The target is ribulose-phosphate 3-epimerase from Bacillota, an enzyme of the pentose phosphate pathway. Its site is a patch of loops and neighbouring helices that mixes hydrophobic side chains with polar groups.

Target sequence: MEILPSLFNSDILNLQSELAFMESQGIKTIHIDMMDGNFVPNISFGPDQLREIKKNTAMKIDVHMMVQHPEKLIDLLADAGVDMISFHYEATPHPHEIIRLIKAKNIKVGVALSPATLPEVLTYLLDDLDFILLMSINPGFWHQDFIPTIYQKIEQTKALIGERNILIEIDGRMNVERIQKAAEKGADLFVVGSNLFSGDKEKNINALQSLAGGK

Starting 67-residue minibinder: DYEELERLSPPDSPFARFMRAYKRYYAAKANGADDATLEAAYDEMMDAEMDANQDLFYQYMKRLLSR

Predicted complex (target, then binder):
């Protein structure tokens, strides 16, 4: 299993030191939420910001696109040096084509599912995916509570994957307890935000990393 | 720097509100506030950041990473 810190939750006015901190703790990949104000009610990181982040770190960049028409941004993200891209199944009627476009850039491709979306929608996409992102909160909304049906969805998704080499990523209010339960059900990658960066981040990341080291 | 950006911003702008919440959180942290106070201040700061996010991130990232 692997911990993916959400950069948005770090001290954004001191990002250079935050990137250095995460690298010093053995973090390999950072998670970046891209929101367009259309698919979700908020706006966040765009391609220019991701380019600047990539210039200032050796860590890989995992971009979660919460945008309508994700196909319009794939070239810009590839040029920015993004290493992983997920886009929402619910954001497009053409997920197979978008997967093809991302794979053509030699970028790891995932499909993200909002809380209400059944894993079975992925049935005819599985052979083309590197990972699946399951949301345990409603994406892009404020004050979201953890949605515990995620554990059942992880099991359903793992069964659907079968023997394929596809990773399961979880995003939304992950803490040590929830990560342990999700990992037991078959999840591989865990996005962490406030449970890492709020308060004593050195203590928090040690607790989170002990789970990764224990596996 | 970000303090100059705050000074140039309207006092009721999303960026100005974020800067006030940011200062409150980090002052509380530096003063050793308890976990509940830190969590509430952090959540307030994150809410304000989301309101101000794209323009704040863009301008701040470009200036800081160019140093």
């Amino acid at each position: 299993m692997e911990i993916l810190p959400s950069l948005f939750n770090s001290d954004i006015l001191n990002l250079q030191s935050e990137l250095a901190f995460m690298e010093s703790q053995g973090i390999k990949t950072i998670h970046i939420d891209m929101m367009d104000g259309n698919f979700v009610p908020n706006i966040s990181f765009g391609p220019d910001q991701l380019r600047e982040i990539k210039k200032n770190t050796a860590m890989k960049i995992d971009v979660h696109m919460m945008v309508q028409h994700p196909e319009k941004l794939i070239d810009l993200l590839a040029d920015a040096g993004v290493d992983m891209i997920s886009f929402h199944y619910e954001a497009t009627p053409h997920p197979h084509e978008i997967i093809r476009l991302i794979k053509a850039k030699n970028i790891k491709v995932g499909v993200a599912l909002s809380p209400a979306t059944l894993p079975e929608v992925l049935t005819y996409l599985l052979d083309d995916l590197d990972f699946i992102l399951l949301m345990s909160i409603n994406p892009g909304f404020w004050h979201q509570d953890f949605i515990p049906t995620i554990y059942q969805k992880i099991e359903q998704t793992k069964a659907l994957i079968g023997e394929r080499n596809i990773l399961i990523e979880i995003d939304g209010r992950m803490n040590v307890e929830r990560i342990q339960k999700a990992a037991e059900k078959g999840a591989d990658l865990f996005v962490v935000g406030s449970n890492l960066f709020s308060g004593d981040k050195e203590k928090n990341i040690n607790a989170l990393q002990s789970l990764a080291g224990g596996k | 720097d970000y303090e100059e950006l705050e000074r140039l911003s309207p006092p009721d702008s999303p960026f100005a509100r974020f800067m006030r919440a940011y200062k409150r959180y980090y002052a509380a942290k530096a003063n050793g506030a308890d976990d509940a106070t830190l969590e509430a201040a952090y959540d307030e700061m994150m809410d304000a950041e989301m309101d101000a996010n794209q323009d704040l991130f863009y301008q701040y990232m470009k200036r800081l990473l160019s140093r």

All structures and binding effects here are computed with a model, not measured. Each trial alters the running best, initially the starting design. Substitutions are always in the binder, and the residues they contact are the target's.

Q: Binder Tyr22, in helix 2, hydrogen-bonds to target Asp11 and Asn14 and rests against Asp11 and Leu13. How is predicted binding affected by Y22M?

A: Negatively. The model cannot place the variant reliably. Methionine lacks both ring and hydroxyl, so it probably cannot replace tyrosine's combination of packing and hydrogen bonding.

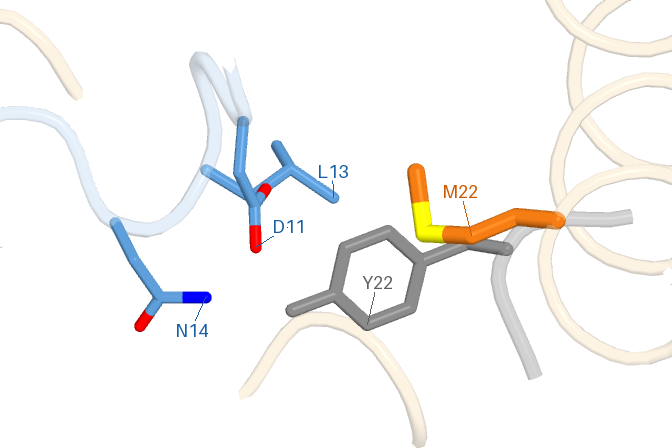
Y22M beside target Asp11, Leu13 and Asn14, with the old side chain gray, the new one orange and target residues blue. Dashes in these pictures mark polar contacts in a single prediction; the discussion ignores those that don't recur across predictions.

Q: Binder Tyr25 hydrogen-bonds to the Gly199 backbone, Glu49 lies against Phe8 and Ile12, and Asp51 grazes Trp142. Up, down or flat: where does Y25F+E49V+D51N send predicted binding?

A: Flat, so the starting design stays. Phe25 trades the hydrogen bond for contact with Ser198, Val49 keeps only Phe8, and Asn51 has no lasting partner. The lost contacts appear dispensable, unless opposing effects cancel.

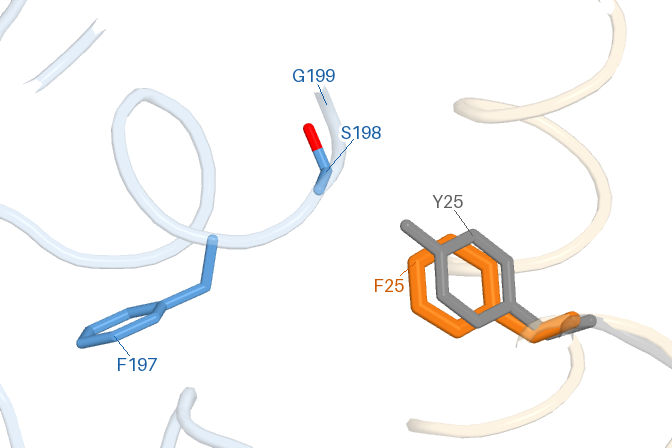
Y25F near target Phe197, Ser198 and Gly199.

Q: Binder Tyr42, in helix 3, hydrogen-bonds to the backbone and side chain of Asn9 and sits against Ser194 and Ser198. How does Y42Q alter the modelled interaction?

A: It is diminished, and no dependable pose emerges. Glutamine can form hydrogen bonds, but probably lacks the reach and rigid surface to bridge these two target segments.

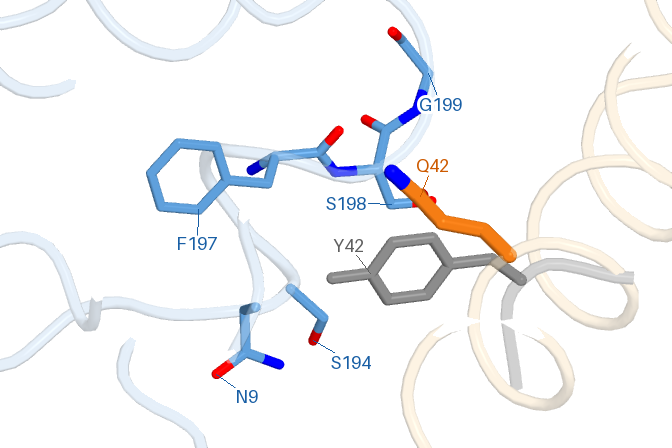
Y42Q, overlaid on the earlier pose, near target Asn9, Ser194, Phe197 and Ser198.

Q: Binder Phe18, in helix 2, nestles against Ile12 and Leu13. Is F18M expected to let the binder engage more strongly?

A: No, less strongly, and its placement becomes uncertain. This hydrophobic pair seems to prefer a broad ring to a flexible chain.

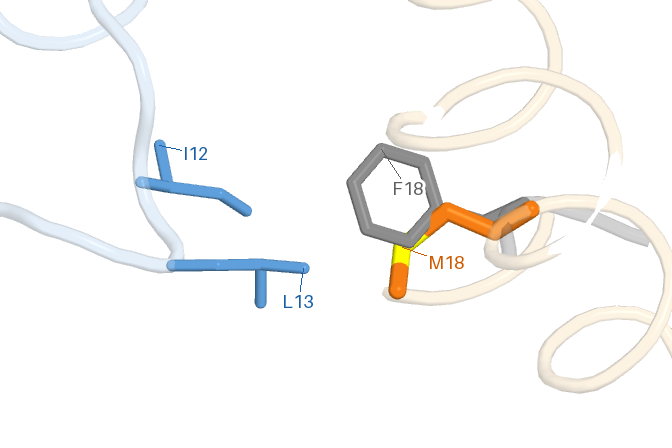
F18M beside target Ile12 and Leu13.

Q: Binder Asn53, in helix 3, only brushes Phe8 and Ile43. Does N53T weaken or strengthen the predicted grip?

A: It strengthens it, and N53T enters the running best. Thr53 presses against Phe8 and hydrogen-bonds to the Ile43 backbone. Its methyl and hydroxyl groups probably suit a spot where an aromatic ring adjoins exposed backbone.

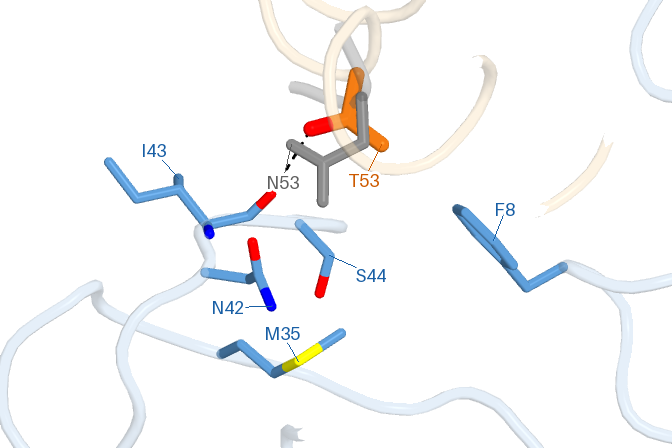
N53T among target Phe8, Met35, Asn42, Ile43 and Ser44.

Q: Binder Leu65, in helix 4, leans on Glu52. Is the L65M variant a weaker or stronger predicted partner?

A: Apparently neither, and it is not kept. Met65 makes no stable contact, suggesting that touching Glu52 contributes little.

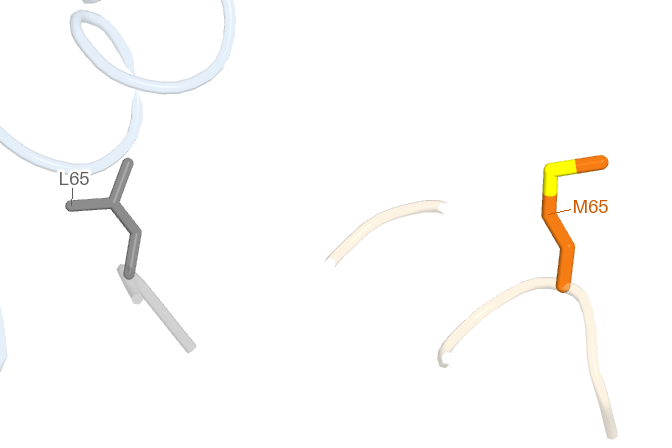
L65M, with the old binder overlaid on the new pose and no target residue near enough to draw.

Q: Binder Glu49 touches Phe8 and Ile12; Met50 sits among Phe8, Met35, Asn42 and Trp142; Met61 meets target Gln49. How is modelled binding affected by E49R+M50L+M61N?

A: Negatively. Arg49 keeps both partners and adds a hydrogen bond to the Phe8 backbone, but Leu50 only skims Asn42 and Asn61 disengages. The pose shifts, moving binder Met46 from Asn9 to Phe8. Lost packing at position 50 is a plausible cause, though this trial does not isolate it.

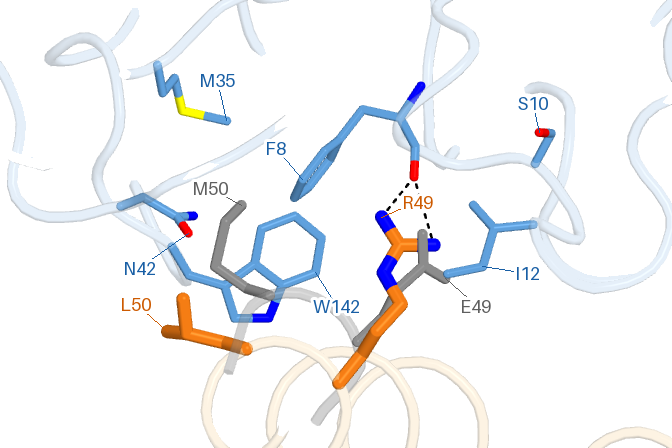
M50L and E49R with target Phe8, Ile12, Met35, Asn42 and Trp142.

Q: Binder Glu49 still touches Phe8 and Ile12, while Leu64 and Ser66 in helix 4 have no regular partners. Does E49K+L64F+S66T move predicted binding up or down, or leave it flat?

A: Flat, so none is carried forward. Lys49 adds hydrogen bonds to the Phe8 and Ser10 backbones, while Phe64 and Thr66 stay off the interface. The new bonds may merely repay the cost of drawing a charged group out of water.

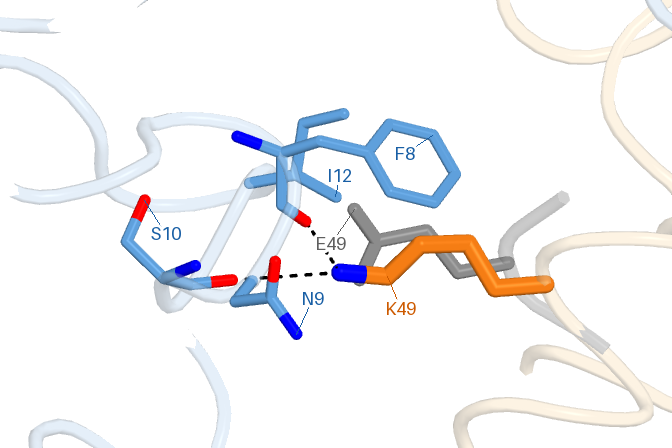
E49K beside target Phe8, Asn9, Ser10 and Ile12.

Q: Binder Tyr42 hydrogen-bonds to Asn9 and now lies across Ser194, Phe197 and Ser198. What does Y42S do to the computed interaction?

A: It is greatly diminished, and the model finds no trustworthy placement. Serine keeps a hydroxyl but is presumably too short to reach Asn9 or fill the ring's space.

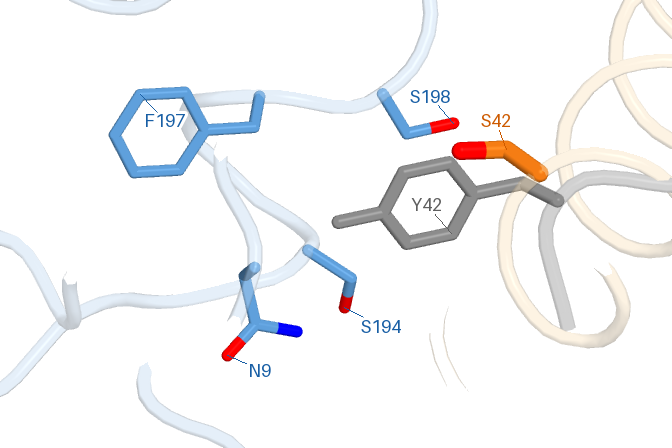
Y42S, overlaid on the earlier pose, near target Asn9, Ser194, Phe197 and Ser198.

Q: Binder Phe18 touches Leu13, Tyr25 bonds to the Gly199 backbone, and Met50 contacts Phe8, Met35, Asn42 and Trp142. Is F18L+Y25F+M50F predicted to make the binder engage more strongly?

A: No, far less strongly, with a pose too uncertain to interpret. Y25F is tolerated in an earlier combination, so suspicion falls on losing the ring at position 18 or fitting phenylalanine at 50.

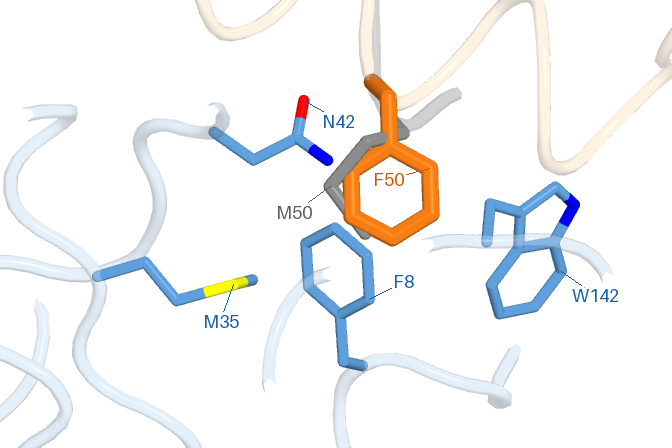
M50F among target Phe8, Met35, Asn42 and Trp142.

Q: Binder Lys29, in helix 2, hydrogen-bonds to the Gly199 backbone, Glu49 touches Phe8 and Ile12, and Leu65 meets Glu52. Does K29L+E49Q+L65A weaken or strengthen the modelled grip?

A: It strengthens it, and all three join the running best. Leu29 rests on Gly199, binder Gln49 keeps its packing and bonds to the Phe8 backbone, and Ala65 loses contact. Removing a charge beside hydrophobic residues may help, but the credit cannot be divided.

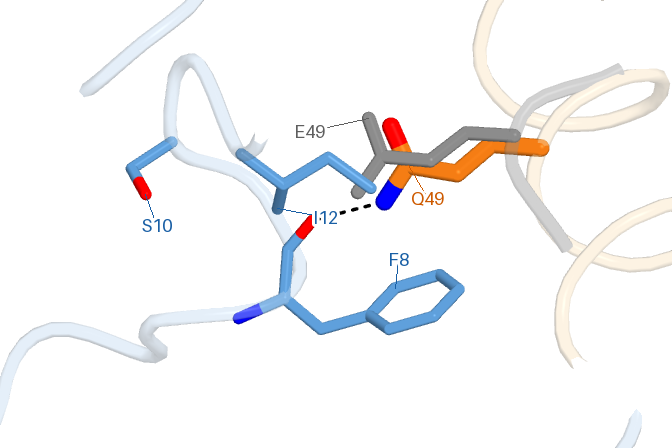
E49Q beside target Phe8, Ser10 and Ile12.

Q: Binder Lys62, in helix 4, has no persistent contact with the target. Is the K62L variant a weaker or stronger partner in the model?

A: Stronger, it appears, and it becomes the running best. Leu62 tucks against target Ile12, Phe45 and Gln49. The pose shifts, with binder Thr53 gaining a hydrogen bond to Asn42 and Met61 reaching Leu13. Leucine probably anchors helix 4 on a largely hydrophobic patch where lysine's charge would be costly to bury.

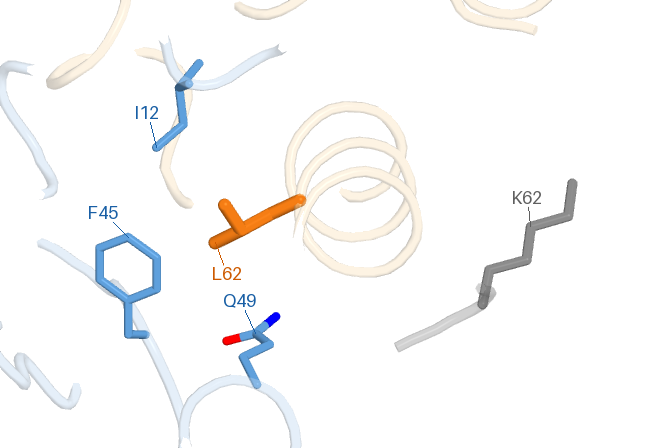
K62L, with the old binder overlaid on the new pose, beside target Ile12, Phe45 and Gln49.

Q: Binder Tyr2 and Tyr22 touch Leu13, and Tyr22 bonds to Asp11 and Asn14. Tyr42 links the Asn9 backbone with Ser194, Phe197 and Ser198. How is predicted binding affected by Y2L+Y22Q+Y42W?

A: Negatively. Leu2 hardly reaches Leu13, Gln22 loses the Asn14 bond, and Trp42 retains its packing but bonds to Ser194 instead of Asn9. Binder Phe18 also leaves Leu13. Thinner coverage of this target loop may explain the decline.

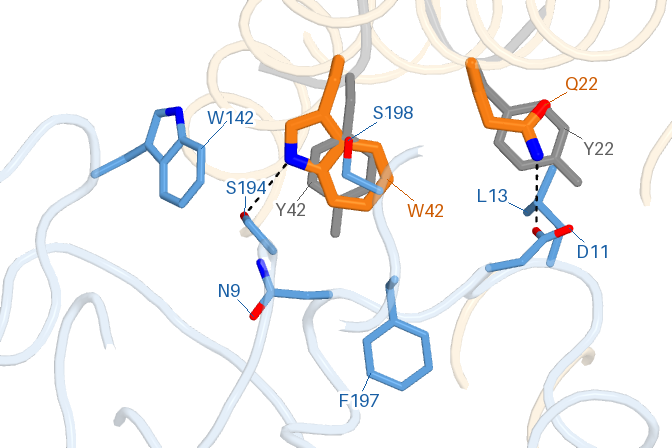
Y42W and Y22Q with target Asn9, Asp11, Leu13, Ser194, Phe197 and Ser198.

Q: In the running best, binder Phe18 contacts Ile12 and Leu13. Up, down or flat: what does F18M do to computed binding in this background?

A: Down, sharply. Met18 holds only Ile12, and binder Tyr22 loses its bonds to Asp11 and Asn14. New contacts, including a bond from binder Tyr2 to Asp11, do not compensate. The ring probably helps position Tyr22 as well as packing directly.

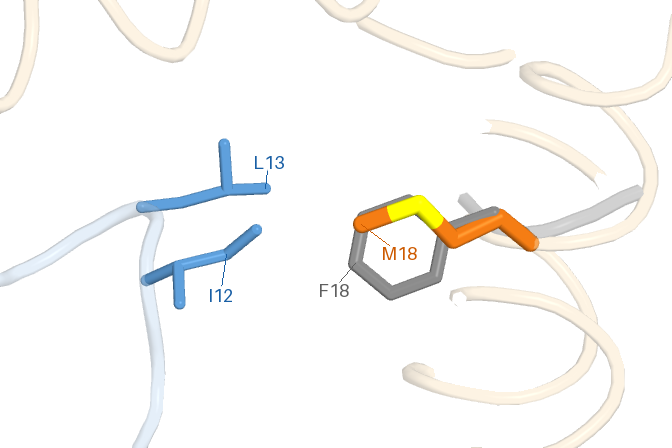
F18M next to target Ile12 and Leu13.

Q: Binder Met45 has no consistent partner, Met50 contacts Phe8, Met35, Asn42 and Trp142, and Ser66 now touches target Gln49. How does M45K+M50Y+S66T alter the predicted interaction?

A: It is enhanced, and all three are carried forward. Tyr50 gives up Met35 but adds Gly140 and Phe141. Thr66 spreads over target Phe45, Gln49 and Ile53, while Lys45 merely brushes Asn9 and Ser10. Binder Tyr42 and Asp43 also gain contact with Trp142. Broader packing at 50 and 66 is the likely reason, although neither is tested alone.

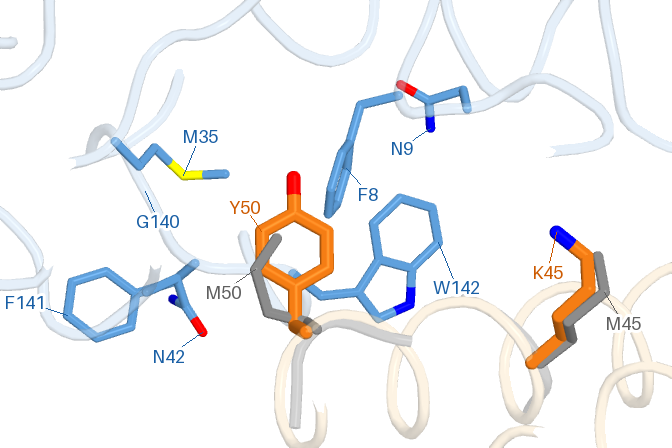
M50Y and M45K with target Phe8, Asn9, Asn42, Gly140, Phe141 and Trp142.

Q: Binder Tyr2, in helix 1, lies against Leu13. Is Y2F expected to make the binder engage more strongly?

A: No, about as strongly, so tyrosine stays. Phe2 makes the same contact, suggesting that the hydroxyl is unnecessary here.

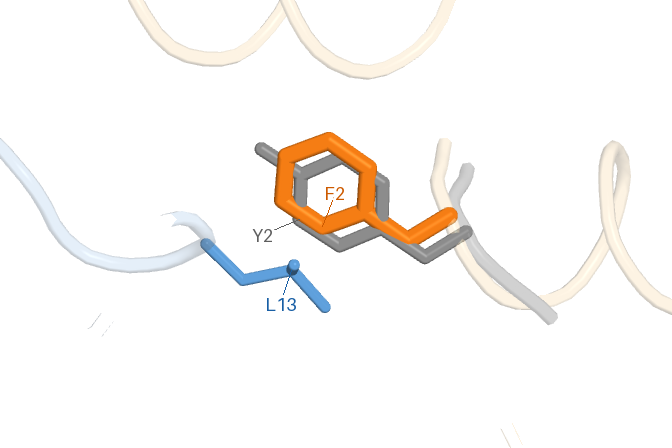
Y2F beside target Leu13.

Q: Binder Leu29 rests on Gly199, binder Gln49 bonds to the Phe8 backbone, and Thr66 contacts target Phe45, Gln49 and Ile53. Does L29K+Q49R+T66S weaken or strengthen the predicted grip?

A: It weakens it greatly. Lys29 regains its Gly199 bond and Arg49 keeps the Phe8 bond, but Ser66 retains only target Gln49. Elsewhere, binder Phe18 loses Ile12, Tyr22 loses Asn14 and Tyr42 loses Phe197. Removing threonine's methyl may loosen helix 4, and arginine's bulk may disturb the fit.

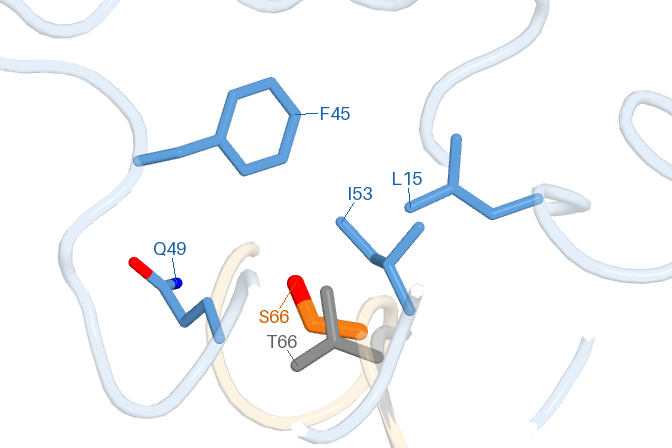
T66S near target Leu15, Phe45, Gln49 and Ile53.

Q: Binder Tyr26, in helix 2, sits against Asp11. Is the Y26E variant a weaker or stronger modelled partner?

A: Apparently neither, and the running best stands. Glu26 brings a negative charge close to Asp11, which should be unfavourable, while binder Tyr25 gains a bond to the Phe197 backbone. The contacts do not clearly explain the tolerance.

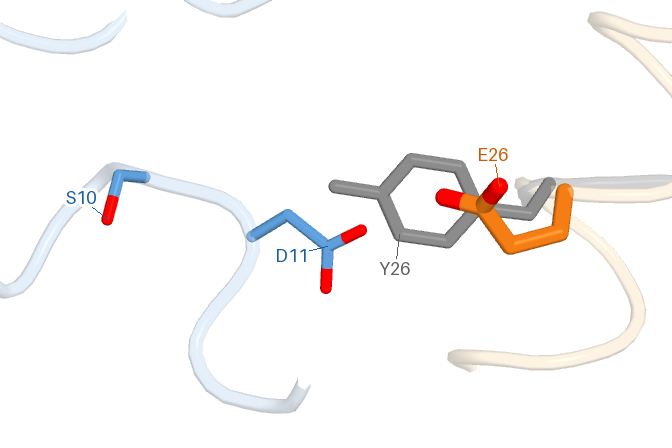
Y26E beside target Ser10 and Asp11.

The best design overall carries K29L+M45K+E49Q+M50Y+N53T+K62L+L65A+S66T. It is predicted to bind far better than the start, and its interface is modelled with confidence.

Final sequence: DYEELERLSPPDSPFARFMRAYKRYYAALANGADDATLEAAYDEKMDAQYDATQDLFYQYMLRLATR

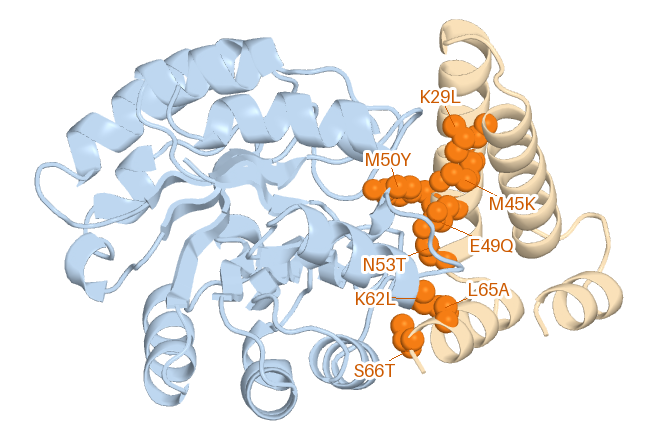
The final complex, with the target pale blue, the binder pale orange and side chains that differ from the start as orange spheres.

The predictions favor a binder with aromatic anchors along the target stretch from Phe8 to Asn14: Phe18 for hydrophobic packing, and Tyr22 and Tyr42 for packing combined with hydrogen bonds. Single substitutions support a small, partly polar threonine at binder position 53 and a hydrophobic leucine at 62. Leu29, Gln49, Tyr50 and Thr66 in the binder are favored only as parts of combinations.

Binder positions 26 and 65 look permissive, and the hydroxyls at 2 and 25 seem optional. The predictions argue against removing the rings at 18, 22 or 42 and, more tentatively, against arginine at 49, leucine or phenylalanine at 50, and returning to serine at 66. They favor preserving the anchors while extending packing toward target Phe45 and Trp142, since extra hydrogen bonds alone do not reliably help.